Mutations in a nanobody designed against an archaeal TusA family protein

A binder at this site must cover greasy side chains while also accommodating the charged and polar groups mixed among them, which are costly to strip of water without a partner. The site, largely helical with adjoining loops, belongs to the sulfurtransferase TusA family protein of Thermosphaera aggregans. All structures and outcomes described here are predictions from a structural model, plausible but never checked by experiment.

Target sequence: MRYLRYVNLGVKMEVDLTKSASCSDNPVTRILNLLNEGIKEFIVIVRKDTVPFDFARLVAMKKGYEVEKLEEAEIIVKLRFKKK

Starting nanobody: QVKLEESGGGLVQAGGSLRLSCAASERLSDDQVVAWFRQAPGAEREFVAVIFMDDGDAYYADSVKGRFTISRDNAKVTVYLQMNNLKREDTAVYFCAVGSAERVGLYEGAYDYWGQGTQVTVSS

Folding the sequences together gives this model.
């Protein structure tokens, strides 16, 4: 596996968390794990009812990340997390 | 191992106020969060609010924003829920819960320790 595209366009990883339905597979916990790993920039796809934008932003800000909406559908949103 | 005890519930008229307290058996640490949940008969526990013990930042369910305020004392032993402009829909047993800031969530499974609950009844 090569990492030559790591810095390409500034977007390195996209994770679909819309299928995390169980207590043990919590989308917020997975986001927190990514933040704690210190990944500089990543994108997640989440359900609005499990990861509200304002909650995601609050949690991310505590780890030094900013969050922006890239795309938004009726029940799904795509969020970019970027370490400041 | 922390034990939690809620108090301050009771009967109040719509539009009134109540202040709930959640007393911990020991000082809570900066890596913890405390949440309030509520449960009406026959329903699942519903998220109300959470406070981060490190800095006092808080997040609220949409149904209570602007009416409820979560706070903590300086000793980090007691967490409060100030409930203003109460509505009949706020009638429930209110529970406080402690969890890790590293696993914070808007659902009951995110929390490790729970109190026994205190009844809040809002009458017309």
């Amino acid at each position: 596996m090569r990492y030559l595209r790591y810095v390409n366009l500034g977007v390195k990883m996209e994770v679909d968390l819309t299928k995390s339905a169980s207590c043990s597979d919590n989308p917020v916990t997975r986001i927190l794990n990514l933040l704690n790993e210190g990944i500089k920039e990543f994108i997640v796809i989440v359900r609005k009812d499990t990861v509200p934008f304002d909650f995601a932003r609050l949690v991310a800000m505590k780890k030094g990340y900013e969050v922006e909406k890239l795309e938004e559908a009726e029940i799904i949103v795509k969020l970019r997390f970027k370490k400041k | 191992q922390v034990k939690l005890e809620e108090s301050g519930g009771g009967l109040v008229q719509a539009g009134g106020s109540l202040r709930l307290s959640c007393a911990a058996s020991e000082r809570l640490s900066d890596d913890q969060v405390v949440a309030w949940f509520r449960q009406a008969p026959g329903a699942e526990r519903e998220f109300v609010a959470v406070i981060f013990m490190d800095d006092g930042d808080a997040y609220y369910a949409d149904s209570v924003k602007g009416r409820f305020t979560i706070s903590r004392d300086n000793a980090k032993v007691t967490v409060y829920l100030q409930m203003n402009n109460l509505k009949r829909e706020d009638t429930a047993v209110y529970f406080c819960a402690v969890g890790s800031a590293e696993r914070v969530g808007l659902y009951e499974g995110a929390y490790d320790y729970w109190g026994q609950g205190t009844q809040v009844t809002v009458s017309s």

Residues are numbered sequentially along each chain, not by an antibody scheme. All mutations were in the binder, and each variant was made from, and compared with, the running best.

In the starting design, CDR2 placed F52 and D57 against target L58 and K62, and Y59 against target D54 and F55. Binder D54, D55 and D57 all formed salt bridges with that lysine. In CDR3, E102 hydrogen-bonded to target N36 and paired with target K63, V104 and L106 lay on target F55, and L106 also reached target P52. Binder Y107 hydrogen-bonded to target N26 and the backbone of C23.

The first variant, F52G/R103L, was expected to reduce affinity greatly. Binder F52 had rested on target L58 and K62, whereas R103 only grazed target N26, T29 and L32. The variant could not be placed reliably on the target. Removing an entire aromatic ring was the likelier cause, although the mutations were not separated.

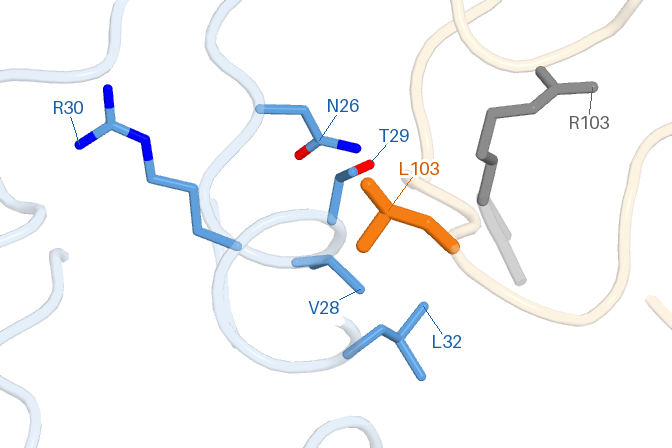
R103L, laid onto the earlier design's pose near target N26, T29 and L32, with the old side chain gray, the new one orange and target residues blue. Only one of the repeated predictions is pictured each time, with dashes for its possible hydrogen bonds; the text goes by what most predictions agree on, which may be fewer bonds.

F52W/D54E was expected to enhance affinity and became the running best. Binder W52 kept the contacts with target L58 and K62 and extended to target F55, suggesting that the larger ring covered more nonpolar surface. Binder E54 gave up the salt bridge to K62, and D57 left target L58. Not all three acids, it seemed, had to engage the lysine.

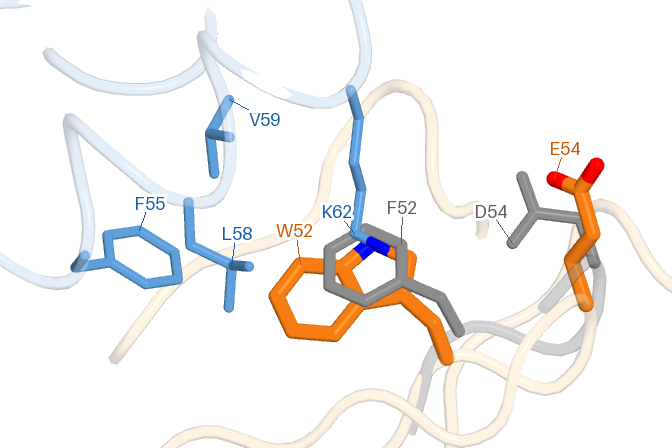
F52W and D54E with target F55, L58, V59 and K62.

With D55Q/Y107N, affinity was expected to fall. Neutral binder Q55 merely brushed target K62, where the aspartate had formed a salt bridge. Binder N107 preserved the hydrogen bond to target N26 but not the tyrosine's packing, and W52 lost contact with target F55. The missing charge pair plausibly contributed.

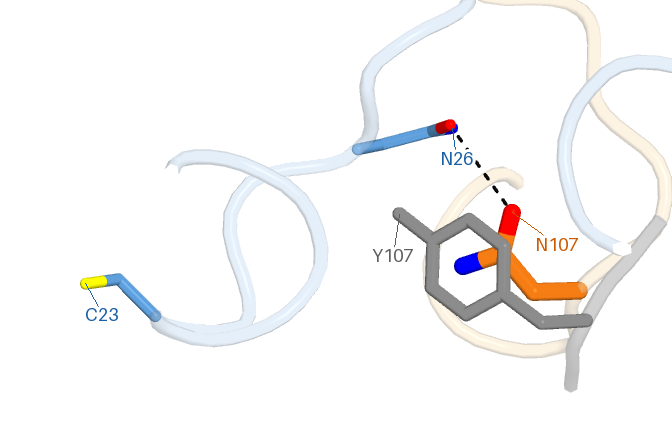
Y107N beside target C23 and N26.

L106F/Y107A was also expected to reduce affinity. Binder F106 lay against target P52 and F55 just as leucine had, so its added bulk found no new partner. Binder A107 lost both the hydrogen bond and the packing with target N26, and nothing visibly compensated.

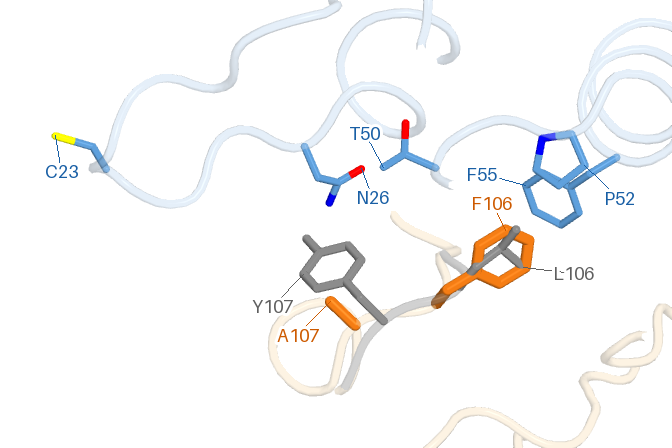
L106F and Y107A with target N26, P52 and F55.

For R103K/L106F, the prediction was again lower affinity. Binder R103 had skimmed target T29 and L32, and lysine skimmed only L32. Binder F106 once more reproduced the leucine's contacts. These small differences did not explain the result, but a second decline with F106 hinted that a rigid ring fitted here less well than leucine.

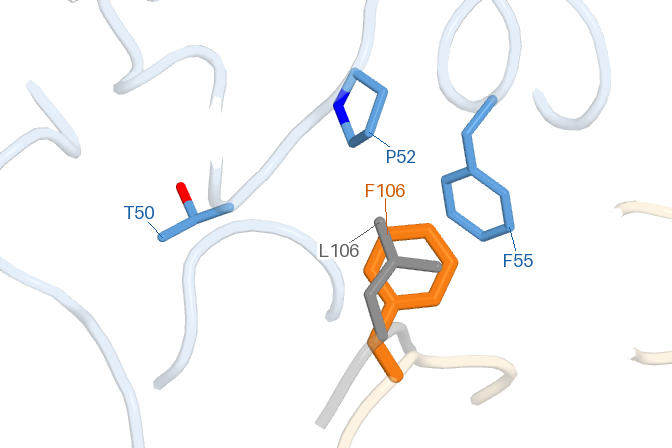
L106F beside target T50, P52 and F55.

Y59R/E102P was expected to reduce affinity sharply, and no dependable binding arrangement emerged. Binder Y59 had covered target D54 and F55, and E102 had engaged target N36 and K63. Arginine might in principle pair with the aspartate, but it lacks the tyrosine's aromatic ring. Proline can make neither of the glutamate's side-chain interactions and also constrains the backbone. Either change could have been responsible.

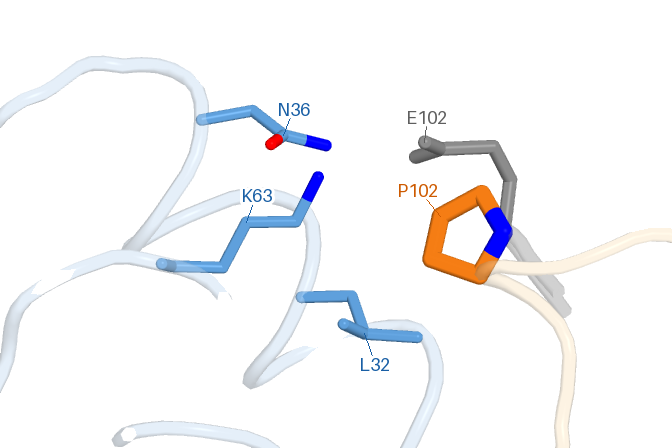
E102P, laid onto the earlier design's pose, with target L32, N36 and K63.

The variant V104A/G105A came with an expected reduction in affinity. Binder V104 had packed against target F55, but alanine made only glancing contact with it and with target V28 and L32. Binder A105 gained packing against V28, while E102 lost its links to target N36 and K63. A side chain too small at position 104 may have let this stretch of CDR3 shift.

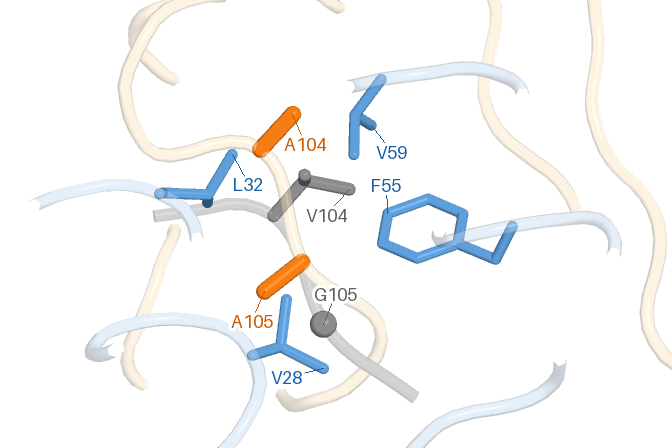
V104A and G105A with target V28, L32, F55 and V59.

Y59W/E102Y was expected to cause a large loss of affinity. Binder W59 retained the contacts with target D54 and F55, although W52 no longer reached F55. Binder Y102 kept a hydrogen bond to target N36, now involving backbone, but could not form the salt bridge to target K63. That lost charge pair was the clearest difference, though crowding by the new tryptophan could not be excluded.

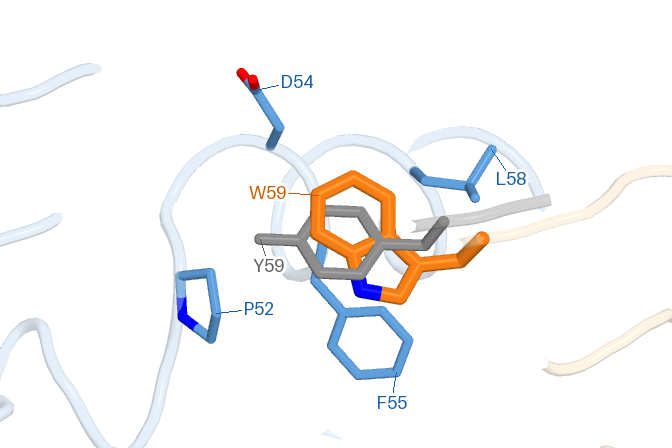
Y59W beside target P52, D54, F55 and L58.

For Y59K/Y107G, a steep drop in affinity was predicted, and the position of the nanobody became uncertain. The mutations removed two binder rings at once, one from target D54 and F55 and the other from target N26. As with arginine, a positive charge at binder position 59 did not rescue the variant, despite the nearby target aspartate.

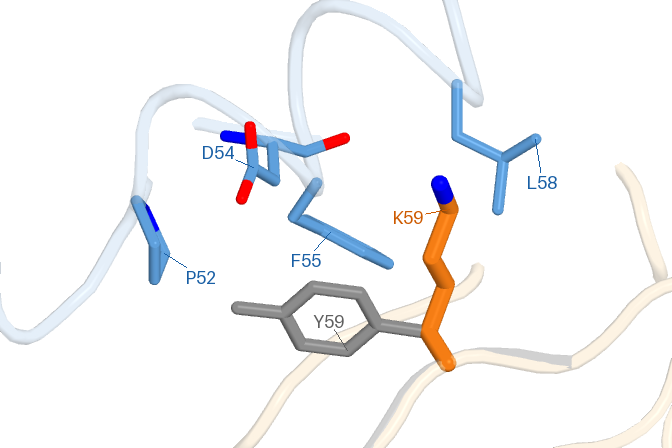
Y59K, laid onto the earlier design's pose, near target D54 and F55.

W52Q/V104W was expected to reduce affinity severely and gave no trustworthy model of the complex. Binder W52 had spanned target F55, L58 and K62, a surface that a smaller, polar glutamine would probably cover poorly. Tryptophan may also have been too large for the space that binder V104 occupied beside target F55.

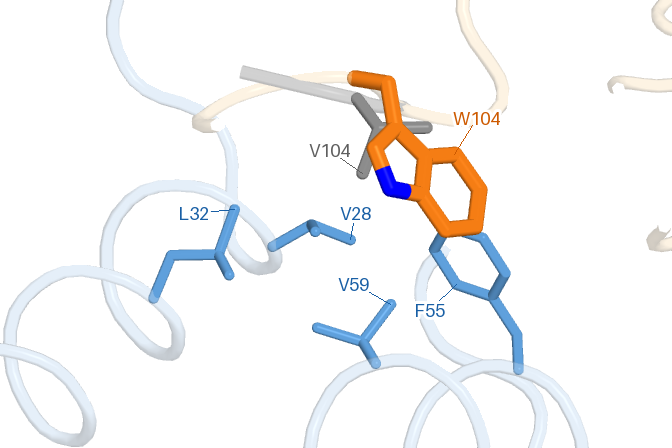
V104W, laid onto the earlier design's pose, with target V28, L32, F55 and V59.

W52Q/V104M likewise carried a large expected loss of affinity, again without a settled position on the target. A slimmer, flexible side chain at binder position 104 thus did not restore the interface. Together with the F52G variant, this pointed to the ring at binder position 52 as important, and left methionine itself hard to judge.

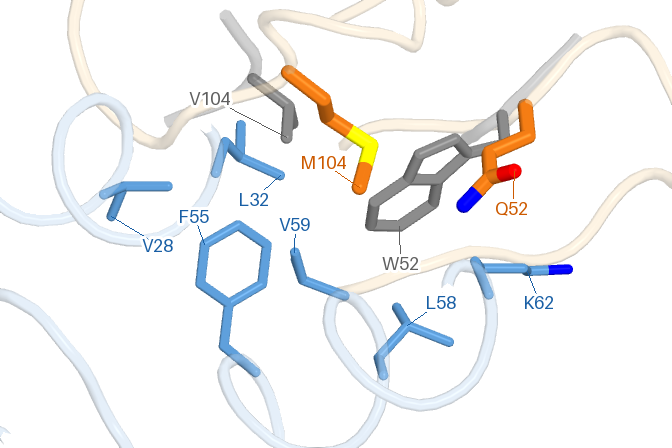
V104M and W52Q with target F55, L58, V59 and K62.

V104I/A110T was expected to enhance affinity and was carried forward. Binder I104 stayed on target F55, keeping valine's branched shape with one more carbon. Binder T110 packed against target N26, where alanine had made no lasting contact. Modest growth at either position, or both, may have tightened the fit.

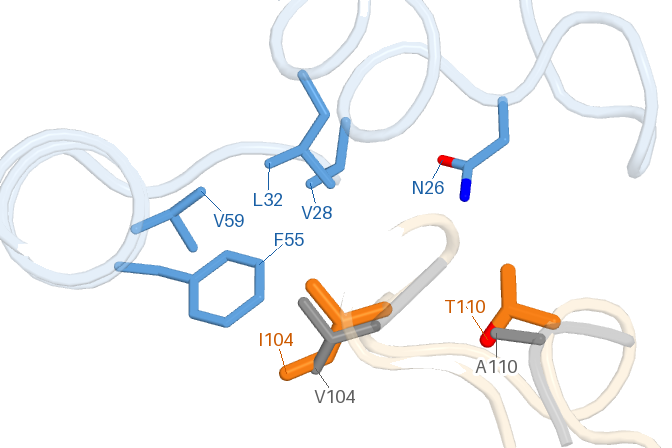
V104I and A110T with target N26, V28, L32 and F55.

With G105S/Y107S, affinity was expected to rise again, making this the running best. Binder G105 had only grazed target F55, whereas serine packed against target V28. Binder Y107, which by then hydrogen-bonded to the backbone of target S22 and lay against N26, gave way to a serine that scarcely reached N26. The tyrosine was therefore dispensable in this setting, perhaps because S105 and T110 supported the same side of the interface.

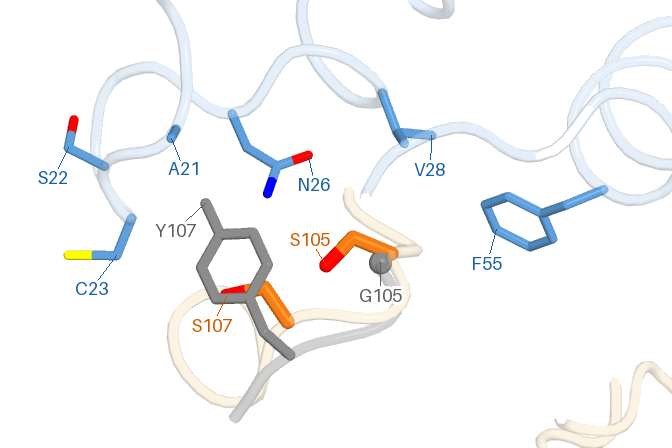
Y107S and G105S with target S22, N26, V28 and F55.

E54D/I104V, which restored two starting residues, was expected to reduce affinity. Binder D54 came within slight contact of target K62, unlike E54, but did not recover its salt bridge. Binder V104 still packed against target F55, while W52 lost a contact it had acquired with target V59. Isoleucine's extra carbon may have helped seat the two loops, although its effect was not isolated.

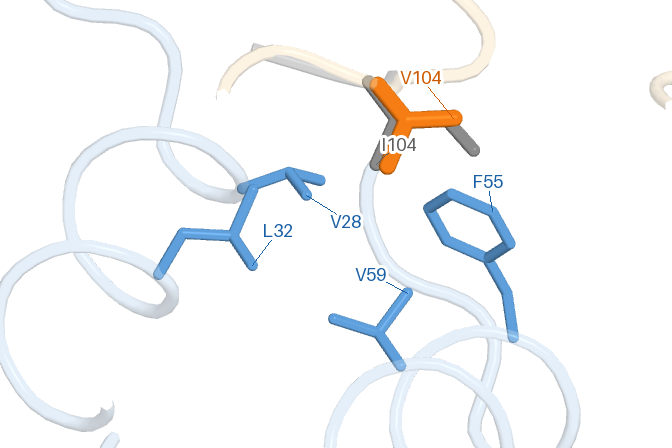
I104V with target V28, L32, F55 and V59.

Lower affinity was the prediction for S107L/G109L. Binder L107 touched target N26 as lightly as serine had, and L109 packed against target C23, which glycine had only skimmed. However, binder T110 left N26 and D57 stopped packing against target K62. Added bulk at this edge may have displaced more useful contacts.

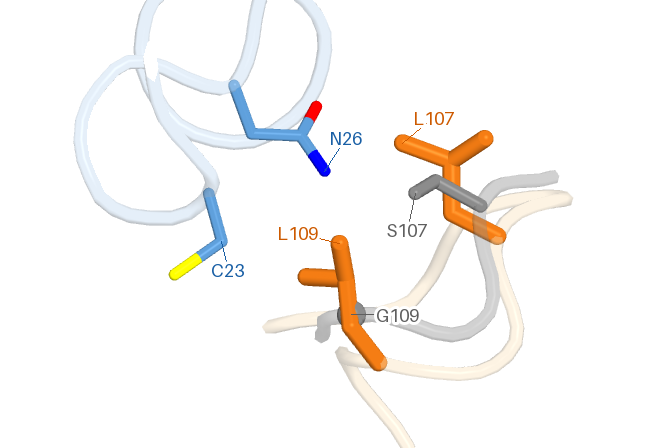
G109L and S107L with target C23 and N26.

D55E/G109N was expected to reduce affinity as well. Binder E55 maintained the salt bridge to target K62 and N109 packed against target C23, but W52 slipped off target V59. For a second time, replacing G109 gained contact with C23 without an overall benefit, possibly because the loop relied on glycine's flexibility.

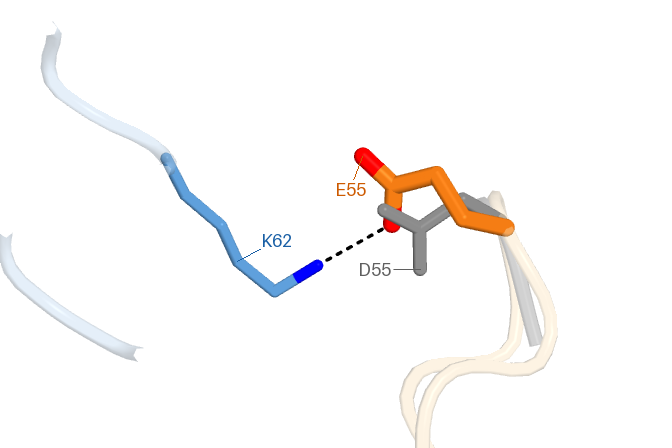
D55E beside target K62.

For D55G/L106V, a decline in affinity was expected. Binder G55 could not form the salt bridge to target K62, and D57 lost its packing against the same lysine. The shorter binder V106 stayed on target F55 but exchanged target P52 for T50. Both the weakened hold on K62 and the lost proline contact were plausible causes.

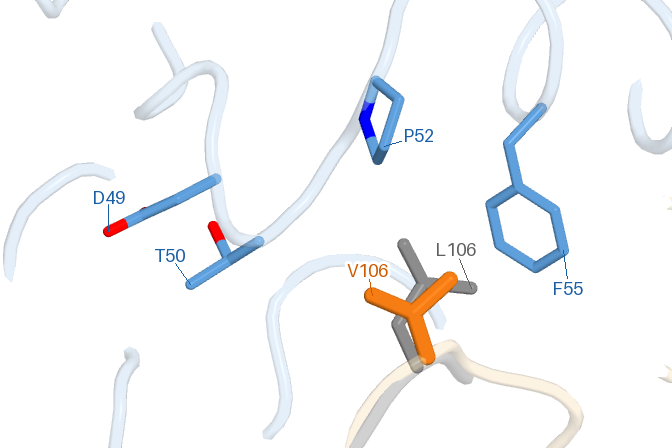
L106V with target T50, P52 and F55.

I104Y/L106I was expected to reduce affinity drastically, leaving no credible bound arrangement. Both original binder residues had packed against target F55, with L106 also covering target P52. Tyrosine, like tryptophan earlier, may have overfilled position 104, while isoleucine moved the branch at position 106 closer to the backbone.

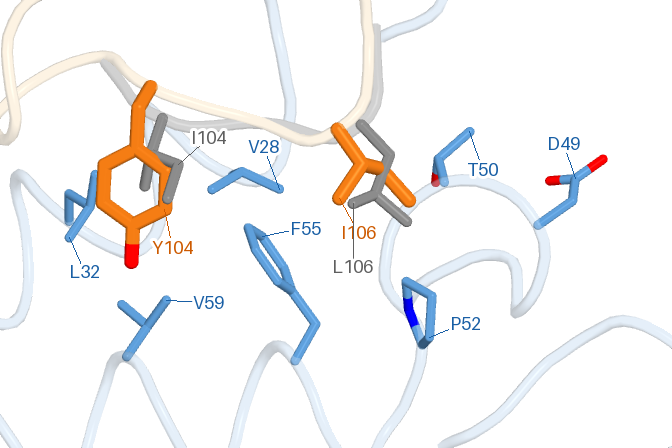
I104Y and L106I, laid onto the earlier design's pose, with target V28, P52, F55 and V59.

S105N/D112E brought an expected reduction in affinity. Binder N105 kept the serine's packing against target V28 and added hydrogen bonds to target N26 and T29, and I104 gained target V59. Binder T110 lost N26, and neither acid at position 112 made steady contact. The contacts did not readily explain the decline, though the new hydrogen bonds may not have repaid the cost of shedding water.

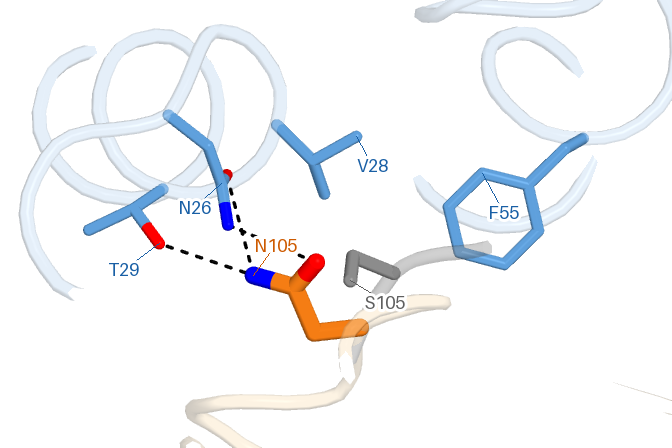
S105N with target N26, V28, T29 and F55.

The best design overall carried F52W/D54E/V104I/G105S/Y107S/A110T. It was expected to have much higher affinity than the starting nanobody, and its interface was modelled with confidence.

Final sequence: QVKLEESGGGLVQAGGSLRLSCAASERLSDDQVVAWFRQAPGAEREFVAVIWMEDGDAYYADSVKGRFTISRDNAKVTVYLQMNNLKREDTAVYFCAVGSAERISLSEGTYDYWGQGTQVTVSS

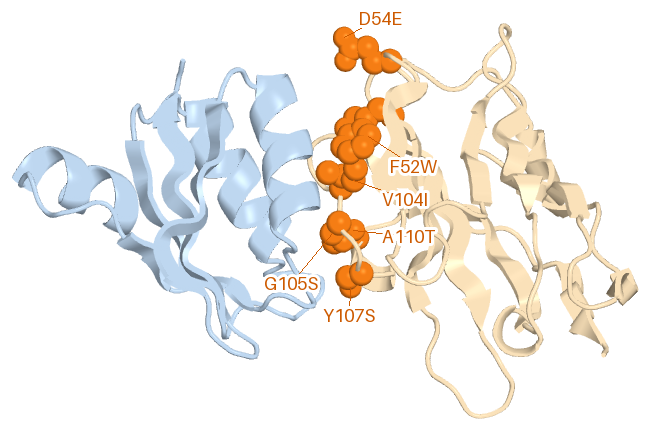
The final complex, with the target pale blue, the binder pale orange and side chains that differ from the start as orange spheres.

The predictions favored a nonpolar center with acidic partners for the target's lysines, although mutations were always paired and individual preferences remain inferences. Binder position 52 did best with a large aromatic, tryptophan, over target L58, V59 and K62. Target F55 was best surrounded by binder Y59, I104 and L106, with the tyrosine also covering target D54 and the leucine target P52. Binder D55 and D57 supplied negative charge to target K62, and E102 served target K63 and N36. Toward target V28 and N26, small side chains were favored, namely binder S105, S107 and T110, with glycine retained at 109.

The models argued against removing the ring at binder position 52, placing a basic residue at 59, losing the acid at 55 or 102, putting alanine or an aromatic at 104, and replacing L106. Extra contacts near target C23, N26 and T29 brought no predicted advantage in variants that gave up existing ones.